Mutations in a nanobody designed against a Pseudomonadaceae helix-turn-helix protein

The target is a putative DNA-binding protein from Pseudomonadaceae that contains a helix-turn-helix domain. Its site combines a strand, a largely nonpolar helical surface and adjoining loops.

Target sequence: MKAIRKHERLTQQEICELLEISISTWKKYEAAIIEMGLPPIMKICNHPRLKKYTLWLMTGDTAPDCGQISPL

Starting nanobody sequence: QVQLVESGGGLVQAGGSLRLSCAASGSISSFNRYGWYRQAPGKERELVAAISRSGSTNYADSVKGRFTISRDNAKNTVYLQMNSLKPEDTAVYYCNFYQVTLSVDSVRYGEYWGKGTPVTVSS

Predicted structure:
């Protein structure tokens, strides 16, 4: 989660506004090596700005020729 | 917890070659992506090369044709063969493994970094 936010150069408040997630919930996602439920993952994968990380987020793969990148 | 240890760095003259190794303390077959990154003094860390579990590779434009990433699951090791080295390749090189574990309704993420191995390419 932090890697995506940093690569996009967003504050915690800004990414929370994009994803409609509370800042307290988002801070929990960033603070731990965490297990995430599907609803917040789907918010990232369906977001027009963040969907470019979907392949990496779910599989670790990238496909730059198809616009799928790593935030690392 | 898997521990990653890089080796094979050092001082080499321009045009020379080095082979970096990233040895894992356990099986590497369950990871999804295996990568080498580098960071020069005063610069941001950048991707050098990555290989997926399926064998797909990705290289930075600056190293294409000179560097080759490979992995050996039997030895739990990922390699970076660096040929035709240039002074601009001088950096600390880090290996990174990324893991995605799926459950019924959740996902667990693992991100592992080595401590780095310095590479200096003299002119």
């Amino acid at each position: 989660m932090k890697a995506i936010r940093k690569h996009e150069r967003l504050t915690q408040q800004e990414i929370c506004e994009l994803l409609e997630i509370s800042i307290s919930t988002w801070k929990k996602y960033e603070a731990a090596i965490i297990e995430m439920g599907l609803p917040p993952i789907m918010k990232i994968c369906n977001h027009p700005r963040l969907k470019k990380y979907t392949l990496w987020l779910m599989t670790g793969d990238t496909a730059p020729d198809c616009g799928q990148i790593s935030p690392l | 917890q898997v521990q990653l240890v890089e080796s094979g760095g050092g001082l080499v003259q321009a045009g020379g070659s080095l082979r970096l190794s990233c040895a894992a303390s356990g099986s590497i077959s369950s990871f999804n992506r295996y990568g080498w990154y580098r960071q020069a003094p005063g610069k941001e860390r950048e991707l050098v090369a990555a290989i997926s579990r399926s064998g797909s590779t990705n290289y930075a434009d600056s190293v294409k044709g000179r560097f080759t990433i490979s992995r050996d699951n039997a030895k739990n090791t990922v390699y970076l063969q660096m040929n035709s080295l240039k002074p601009e390749d001088t950096a600390v090189y880090y290996c990174n493994f990324y893991q995605v574990t799926l459950s019924v309704d959740s996902v667990r993420y693992g991100e592992y970094w080595g401590k780095g191995t310095p590479v200096t390419v003299s002119s």

Residues are numbered sequentially along each chain, without an antibody numbering scheme. The target's strand runs from Ile33 to Gly37, and the helical surface includes Ile41 and Trp56 to Thr59. All structures and binding changes are computed, and none is confirmed by measurement. Each mutant is made from and compared with the reference, the best design so far, which is initially the starting nanobody.

The first mutation changes asparagine 32 to threonine in CDR1. Asn32 rests against the target's Thr59 and hydrogen-bonds to its backbone. The result is a predicted loss, with no reliable placement of the nanobody. Threonine is also polar, but its shorter, branched side chain may not reach that backbone.

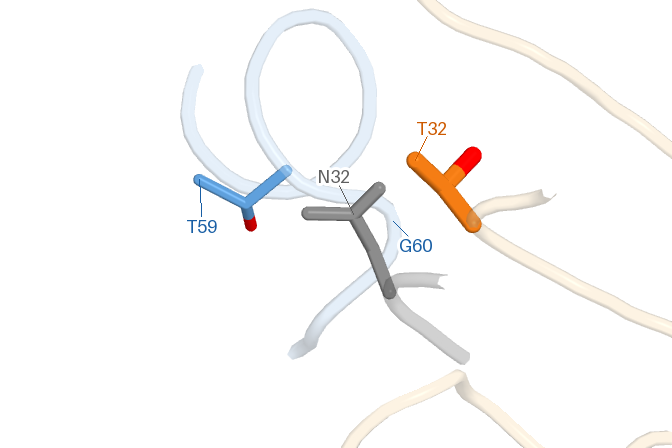
Asparagine 32 to threonine near target Thr59 and Gly60, with the old side chain gray, the new one orange and target residues blue. Each close-up shows one of several predicted models, with close polar atoms joined by dashes; some don't hold up in repeat predictions, and the text doesn't count them.

In CDR3, tyrosine 98 to isoleucine replaces a ring lying against Trp56 and Gly60 of the target. Predicted binding falls, and the complex is too uncertain to assign contacts. A branched aliphatic group probably cannot reproduce the flat face that the ring offers this surface.

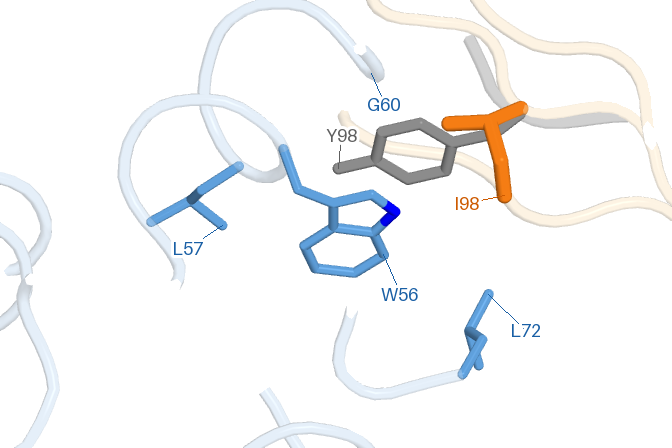
Tyrosine 98 to isoleucine, with the mutant laid onto the reference pose, near target Trp56, Leu57, Gly60 and Leu72.

Serine 106 to lysine alters a CDR3 residue that touches and hydrogen-bonds to the target's Glu35. Predicted binding is essentially unchanged. Lys106 lies along Glu35 and Met36 but forms neither the hydrogen bond nor a salt bridge, so added packing may simply offset the lost bond.

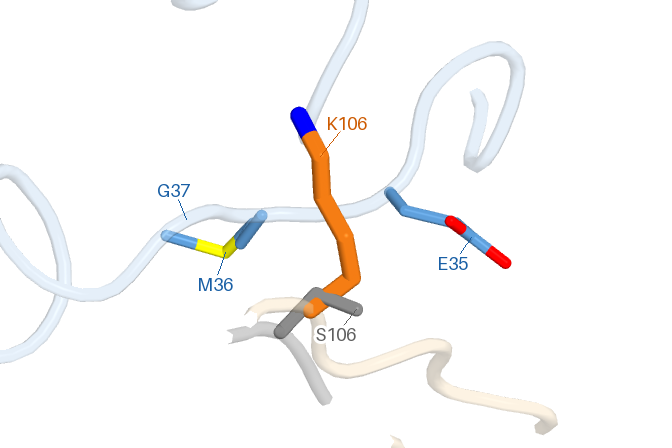
Serine 106 to lysine beside target Glu35, Met36 and Gly37.

A double mutant in CDR3 combines leucine 102 to valine with valine 107 to leucine. Leu102 has no consistent partner, whereas Val107 pairs its backbone with the target's Met36 and contacts Ile41. The prediction is neutral. Val102 also lacks a steady partner, while Leu107 keeps both interactions and reaches Met58. Nearby, the nanobody's Ser103 gains a hydrogen bond to Glu35, but Val100 loses its packing on Met58 and Ser106 its packing on Glu35. Contacts appear to be redistributed with no net benefit.

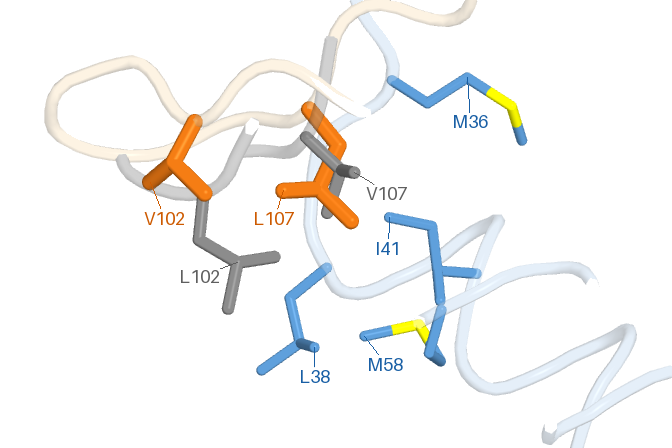
Valine 107 to leucine and leucine 102 to valine, with target Met36, Leu38, Ile41 and Met58.

Tyrosine 98 to histidine again replaces the ring that meets the target's Trp56 and Gly60. This mutant is predicted to bind about as well as the reference. His98 retains only Trp56, and the pose shifts: the nanobody's Asn32 moves its hydrogen bond from the backbone of Thr59 to that of Met58, Arg33 meets Trp56, Leu47 meets Leu72, and Ser106 leaves Glu35. Together with the isoleucine result, this suggests that a flat ring matters more than its exact identity.

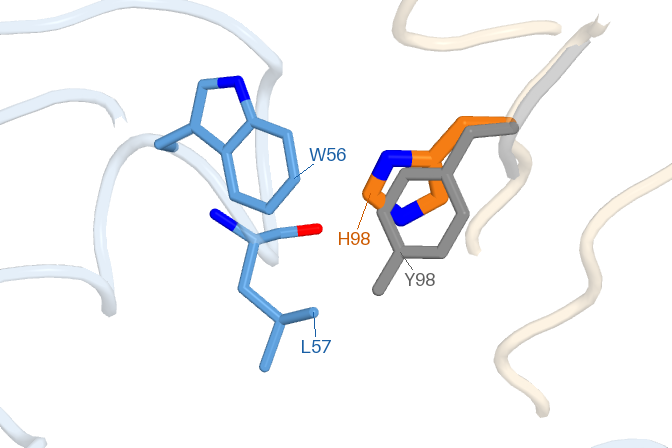
Tyrosine 98 to histidine, with the reference laid onto the new pose, near target Trp56 and Leu57.

Tyrosine 109 to leucine changes a CDR3 residue that sits among the target's Met1, Met36 and Leu57 and hydrogen-bonds to the Leu57 backbone. A predicted loss follows, without a well-defined complex. Leucine is hydrophobic but may be too small, or wrongly shaped, to span this pocket.

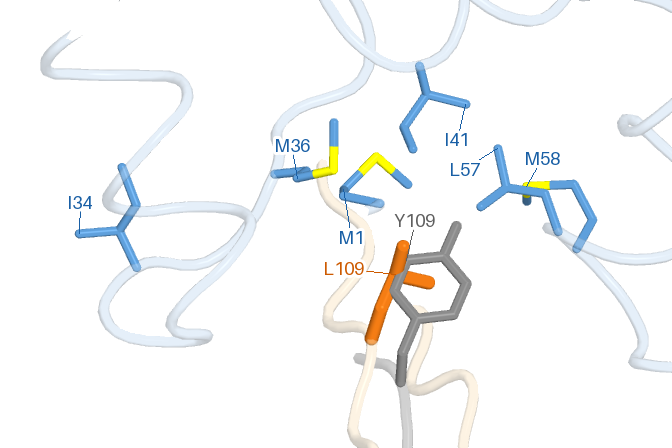
Tyrosine 109 to leucine among target Met1, Ile34, Met36, Ile41, Leu57 and Met58.

Valine 107 to asparagine puts an amide on the residue that contacts the target's Ile41 and pairs with the Met36 backbone. Binding is predicted to weaken, and no dependable pose emerges. Backbone pairing remains possible in principle, so the likelier cost is a polar group against a nonpolar surface that accepted valine and leucine.

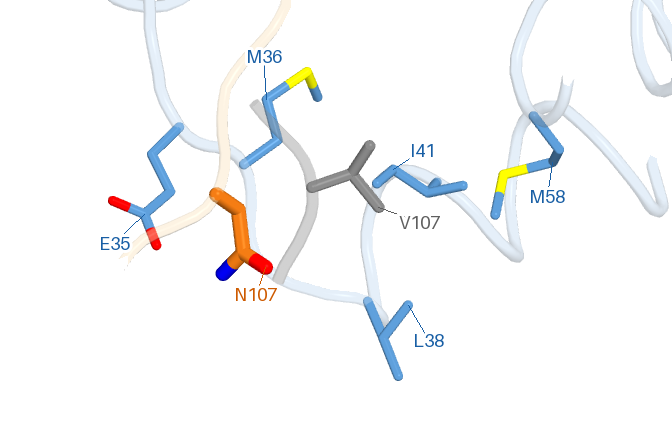
Valine 107 to asparagine, with the mutant laid onto the reference pose, near target Glu35, Met36, Leu38, Ile41 and Met58.

In CDR1, arginine 33 to threonine shortens a side chain resting on the target's Gly60. There is no clear predicted change. Thr33 hydrogen-bonds to the Gly60 backbone, the nanobody's Ser54 bonds to Asp61, and Leu47 takes over from Tyr37 against the target's Leu72. The length and charge of arginine therefore seem dispensable.

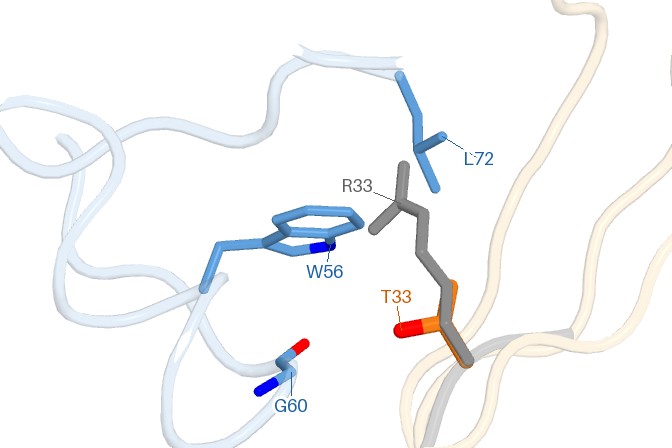
Arginine 33 to threonine, with the reference laid onto the new pose, near target Trp56, Gly60 and Leu72.

Arginine 33 to histidine is paired with valine 107 to lysine, changing the residues that meet the target's Gly60 and its Met36 and Ile41, respectively. The pair gives a predicted loss and no trustworthy arrangement of the chains. A charge beside Ile41 is a plausible cause, given the asparagine result, but neither mutation is tested alone.

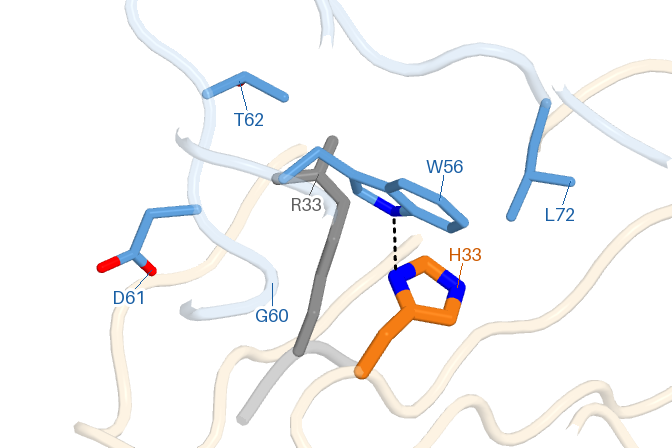
Arginine 33 to histidine near target Trp56, Gly60, Asp61, Thr62 and Leu72.

Serine 52 to phenylalanine removes a CDR2 hydroxyl that hydrogen-bonds to the target's Asp61. The modelled binding is poorer, and the nanobody's position is unresolved. The ring cannot supply that bond and may crowd the acidic loop.

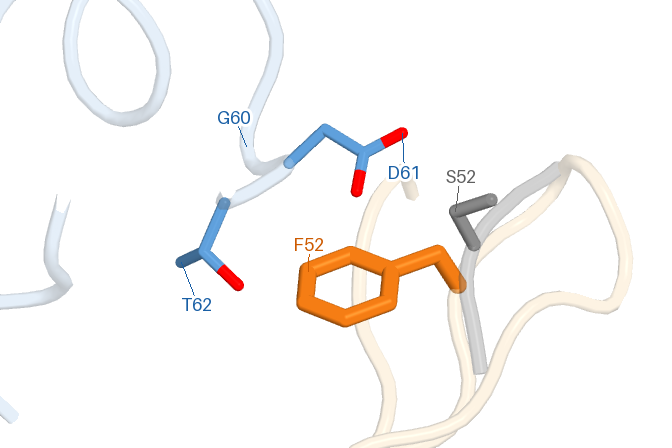
Serine 52 to phenylalanine near target Gly60, Asp61 and Thr62.

Tyrosine 109 to valine is combined with glutamate 111 to valine, also in CDR3. Tyr109 occupies the pocket formed by the target's Met1, Met36 and Leu57, while Glu111 only grazes Leu72. The outcome is a predicted loss, with no credible pose. Valine probably underfills the pocket, as leucine may have, although the effect of Val111 cannot be separated.

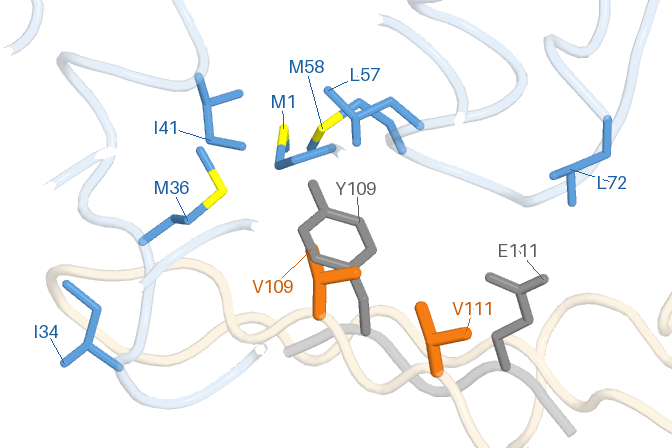
Tyrosine 109 to valine and glutamate 111 to valine, with target Met1, Met36, Leu57 and Leu72 among the residues drawn.

Tyrosine 109 to phenylalanine removes only the hydroxyl, which bonds to the target's Leu57 backbone while the ring touches Met1, Met36 and Leu57. This yields a predicted gain, and the mutant becomes the reference. Phe109 keeps those packing partners, adds Ile34, Ile41 and Met58, and pairs its backbone with Ile34. The nanobody's Val107 now reaches Met58, Glu111 pairs with the Ala32 backbone, and Tyr112 meets Ile33, although Arg108 loses its salt bridge to Glu35. Freed of the hydroxyl, the ring apparently settles further into the pocket and lets CDR3 align with the target strand.

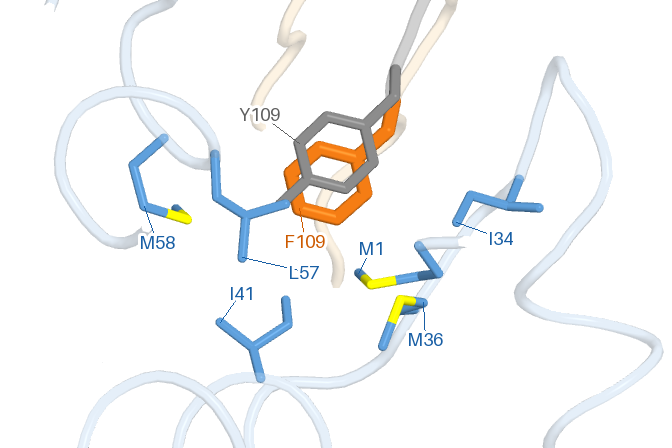
Tyrosine 109 to phenylalanine among target Met1, Ile34, Met36, Ile41, Leu57 and Met58.

The next mutant carries serine 52 to asparagine and arginine 108 to glycine. In the new reference, Ser52 only brushes the target's Asp61, and Arg108 lightly touches Ile33, Ile34 and Glu35. Predicted binding declines. Asn52 and Ser103 gain hydrogen bonds to Asp61 and Glu35, respectively, but Phe109 loses both its packing and its backbone bond with Ile34, and Val107 leaves Met58. Gly108, which scarcely contacts Glu35, may make the paired segment too flexible, though the two mutations are not separated.

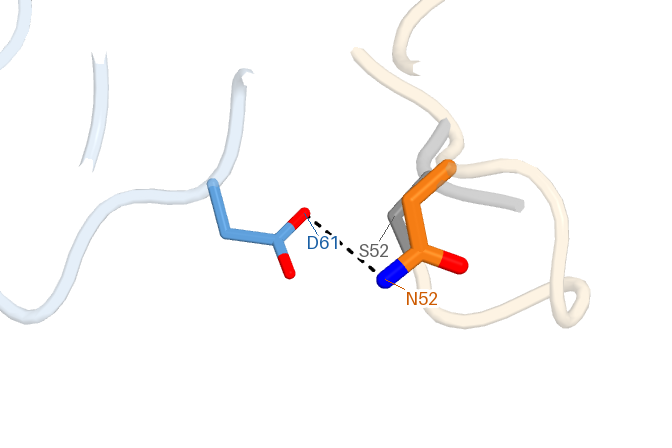
Serine 52 to asparagine beside target Asp61.

Phenylalanine 109 to glutamate replaces the ring enclosed by the target's Met1, Ile34, Met36, Ile41, Leu57 and Met58. The predicted loss is large, and no convincing complex forms. Burying a carboxylate among these nonpolar side chains would strip it of water without providing a countercharge.

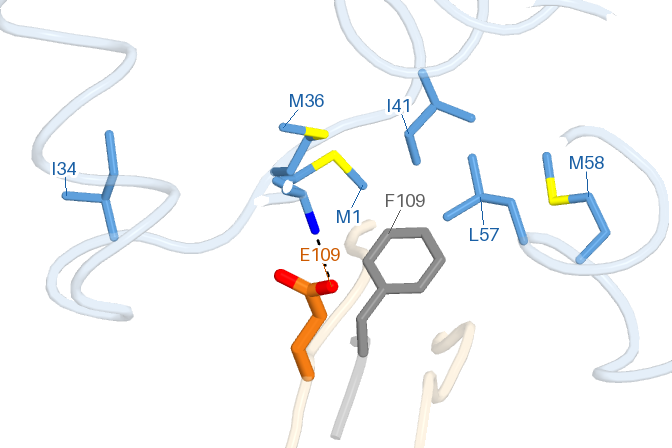
Phenylalanine 109 to glutamate among target Met1, Ile34, Met36, Ile41, Leu57 and Met58.

Glutamate 111 to leucine changes a residue held to the target's Ala32 by a backbone hydrogen bond. A gain is predicted, and Leu111 joins Phe109 in the reference. The backbone bond persists and the new side chain packs against the target's Leu72, which probably suits a hydrophobic neighbor better than a charged one.

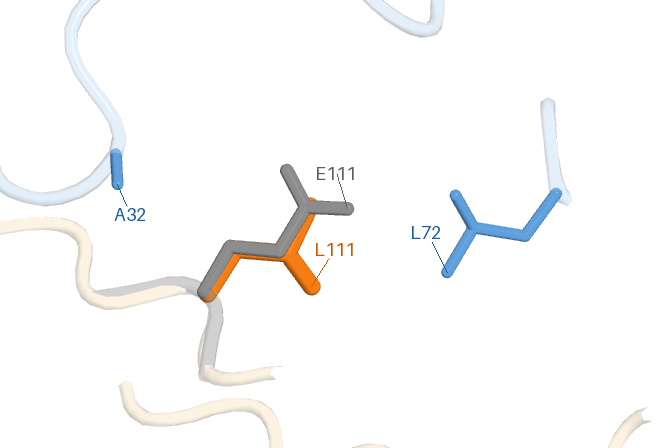
Glutamate 111 to leucine with target Ala32 and Leu72.

Phenylalanine 109 to methionine and leucine 111 to methionine together alter the residue in the target's nonpolar pocket and the one contacting Ala32 and Leu72. They produce a large predicted loss and leave the pose undetermined. Flexible methionine may fill the pocket less well than a rigid ring, consistent with the other aliphatic replacements at 109, but Met111 could also contribute.

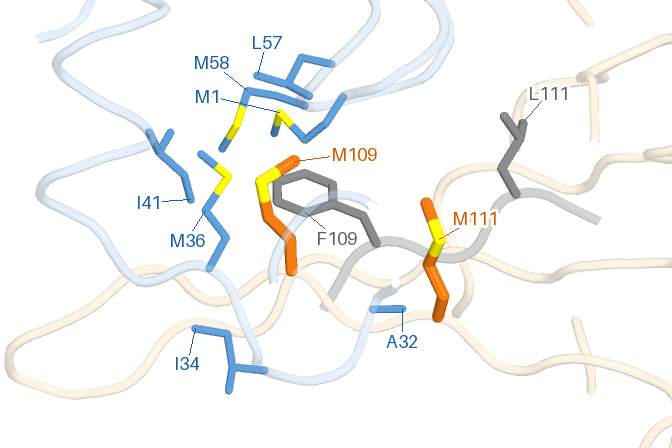
Phenylalanine 109 to methionine and leucine 111 to methionine, with target Ala32 and the pocket including Met36, Ile41 and Leu57.

Phenylalanine 109 to tryptophan enlarges the ring that lies among the target's methionines, isoleucines and Leu57. Predicted binding drops sharply. Trp109 keeps most contacts, including the Ile34 backbone bond, and adds a hydrogen bond to the Leu57 backbone, but no longer touches Met58. The nanobody's Tyr98 gains a bond to the Trp56 backbone and Arg108 packs against Glu35, while Leu111 loses its pairing with Ala32. The bulkier ring may displace the paired strand, although these contacts do not fully explain so large a loss.

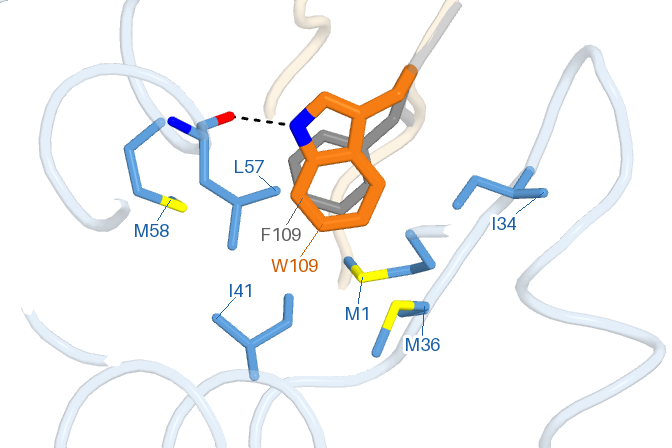
Phenylalanine 109 to tryptophan among target Met1, Ile34, Met36, Ile41, Leu57 and Met58.

Phenylalanine 109 to tyrosine, combined with glycine 110 to proline, returns the hydroxyl to the pocket and changes a residue that skims the target's Ala32 and Ile33. The computed result is a large loss, with no reliable pose. Tyrosine was already less favorable than phenylalanine but did support a defined complex, so proline may add to the damage by constraining the backbone between two paired residues.

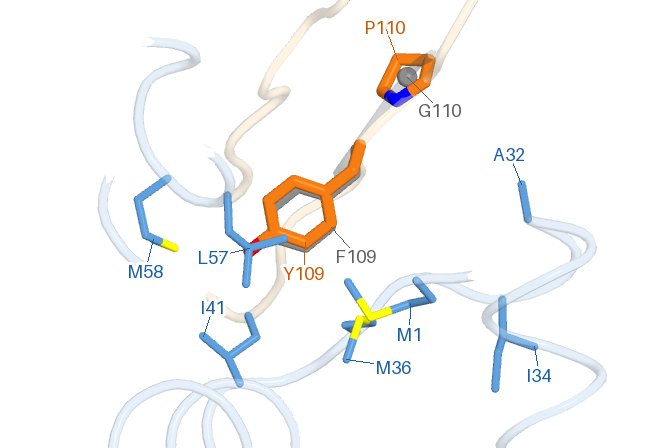
Phenylalanine 109 to tyrosine and glycine 110 to proline, with target Ala32, Ile34, Met36 and neighboring pocket residues.

Leucine 102 to tyrosine is made together with serine 103 to arginine in CDR3. Leu102 has no lasting target contact, and Ser103 only grazes the target's Glu35. The mutant shows a large predicted gain and is carried forward. Tyr102 packs against Met58 and hydrogen-bonds to its backbone, while Arg103 lies along Glu35 and forms a salt bridge with it. The longer side chains appear to recruit an underused part of the loop, though the share of each is unknown.

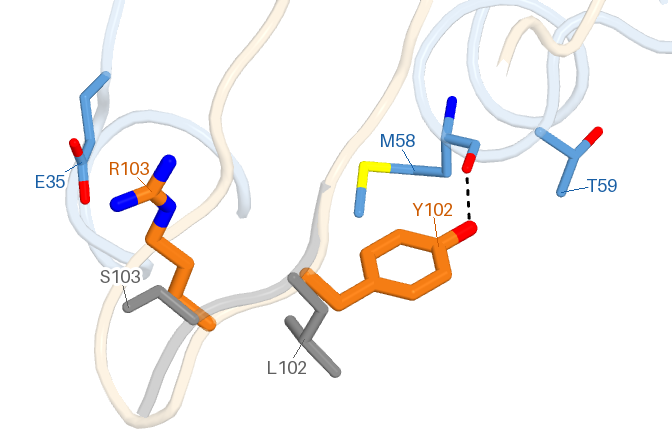
Leucine 102 to tyrosine and serine 103 to arginine, with target Glu35, Met58 and Thr59.

This mutant is the best design overall, differing from the start by Tyr102, Arg103, Phe109 and Leu111. It is predicted to bind far better than the starting nanobody, and its interface is modelled with confidence.

Final nanobody sequence: QVQLVESGGGLVQAGGSLRLSCAASGSISSFNRYGWYRQAPGKERELVAAISRSGSTNYADSVKGRFTISRDNAKNTVYLQMNSLKPEDTAVYYCNFYQVTYRVDSVRFGLYWGKGTPVTVSS

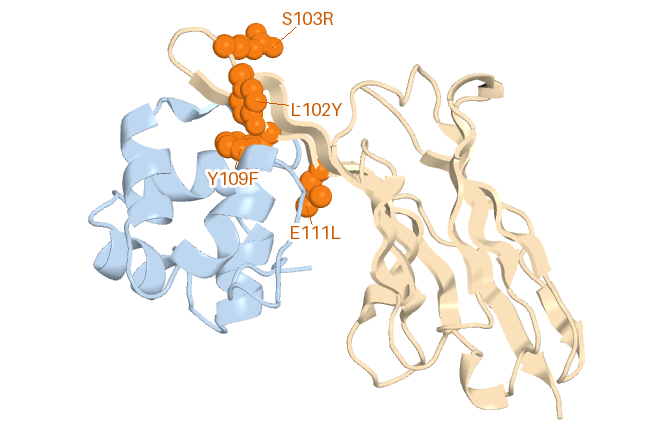
The whole final complex, with the target pale blue, the nanobody pale orange and side chains that differ from the start as orange spheres.

The predictions favor a CDR3 that pairs along the target strand, with the backbones of nanobody residues 107, 109 and 111 bonded to Met36, Ile34 and Ala32. Their side chains are best nonpolar: valine or perhaps leucine at 107 against Ile41 and Met58, phenylalanine in the pocket at 109, and leucine at 111 against Leu72. Tyr102 and Arg103, favored as a pair, add a ring and hydrogen bond at Met58 and a countercharge for Glu35.

Around this core, the predictions favor a flat ring at nanobody position 98 against the target's Trp56, asparagine at 32 to reach the Thr59 backbone, and a small polar residue at 52 near Asp61. Framework residues Tyr37 and Glu44 meet the target's Leu72 and Arg9 in the final model, but neither is tested. Positions 33 and 106 tolerate some change. The choices to avoid are aliphatic, charged or larger residues at 109, polar ones at 107, a bulky ring at 52 and, less certainly, glycine at 108 or proline at 110. An added hydrogen bond does not appear to repay a loss of packing and pairing along the strand.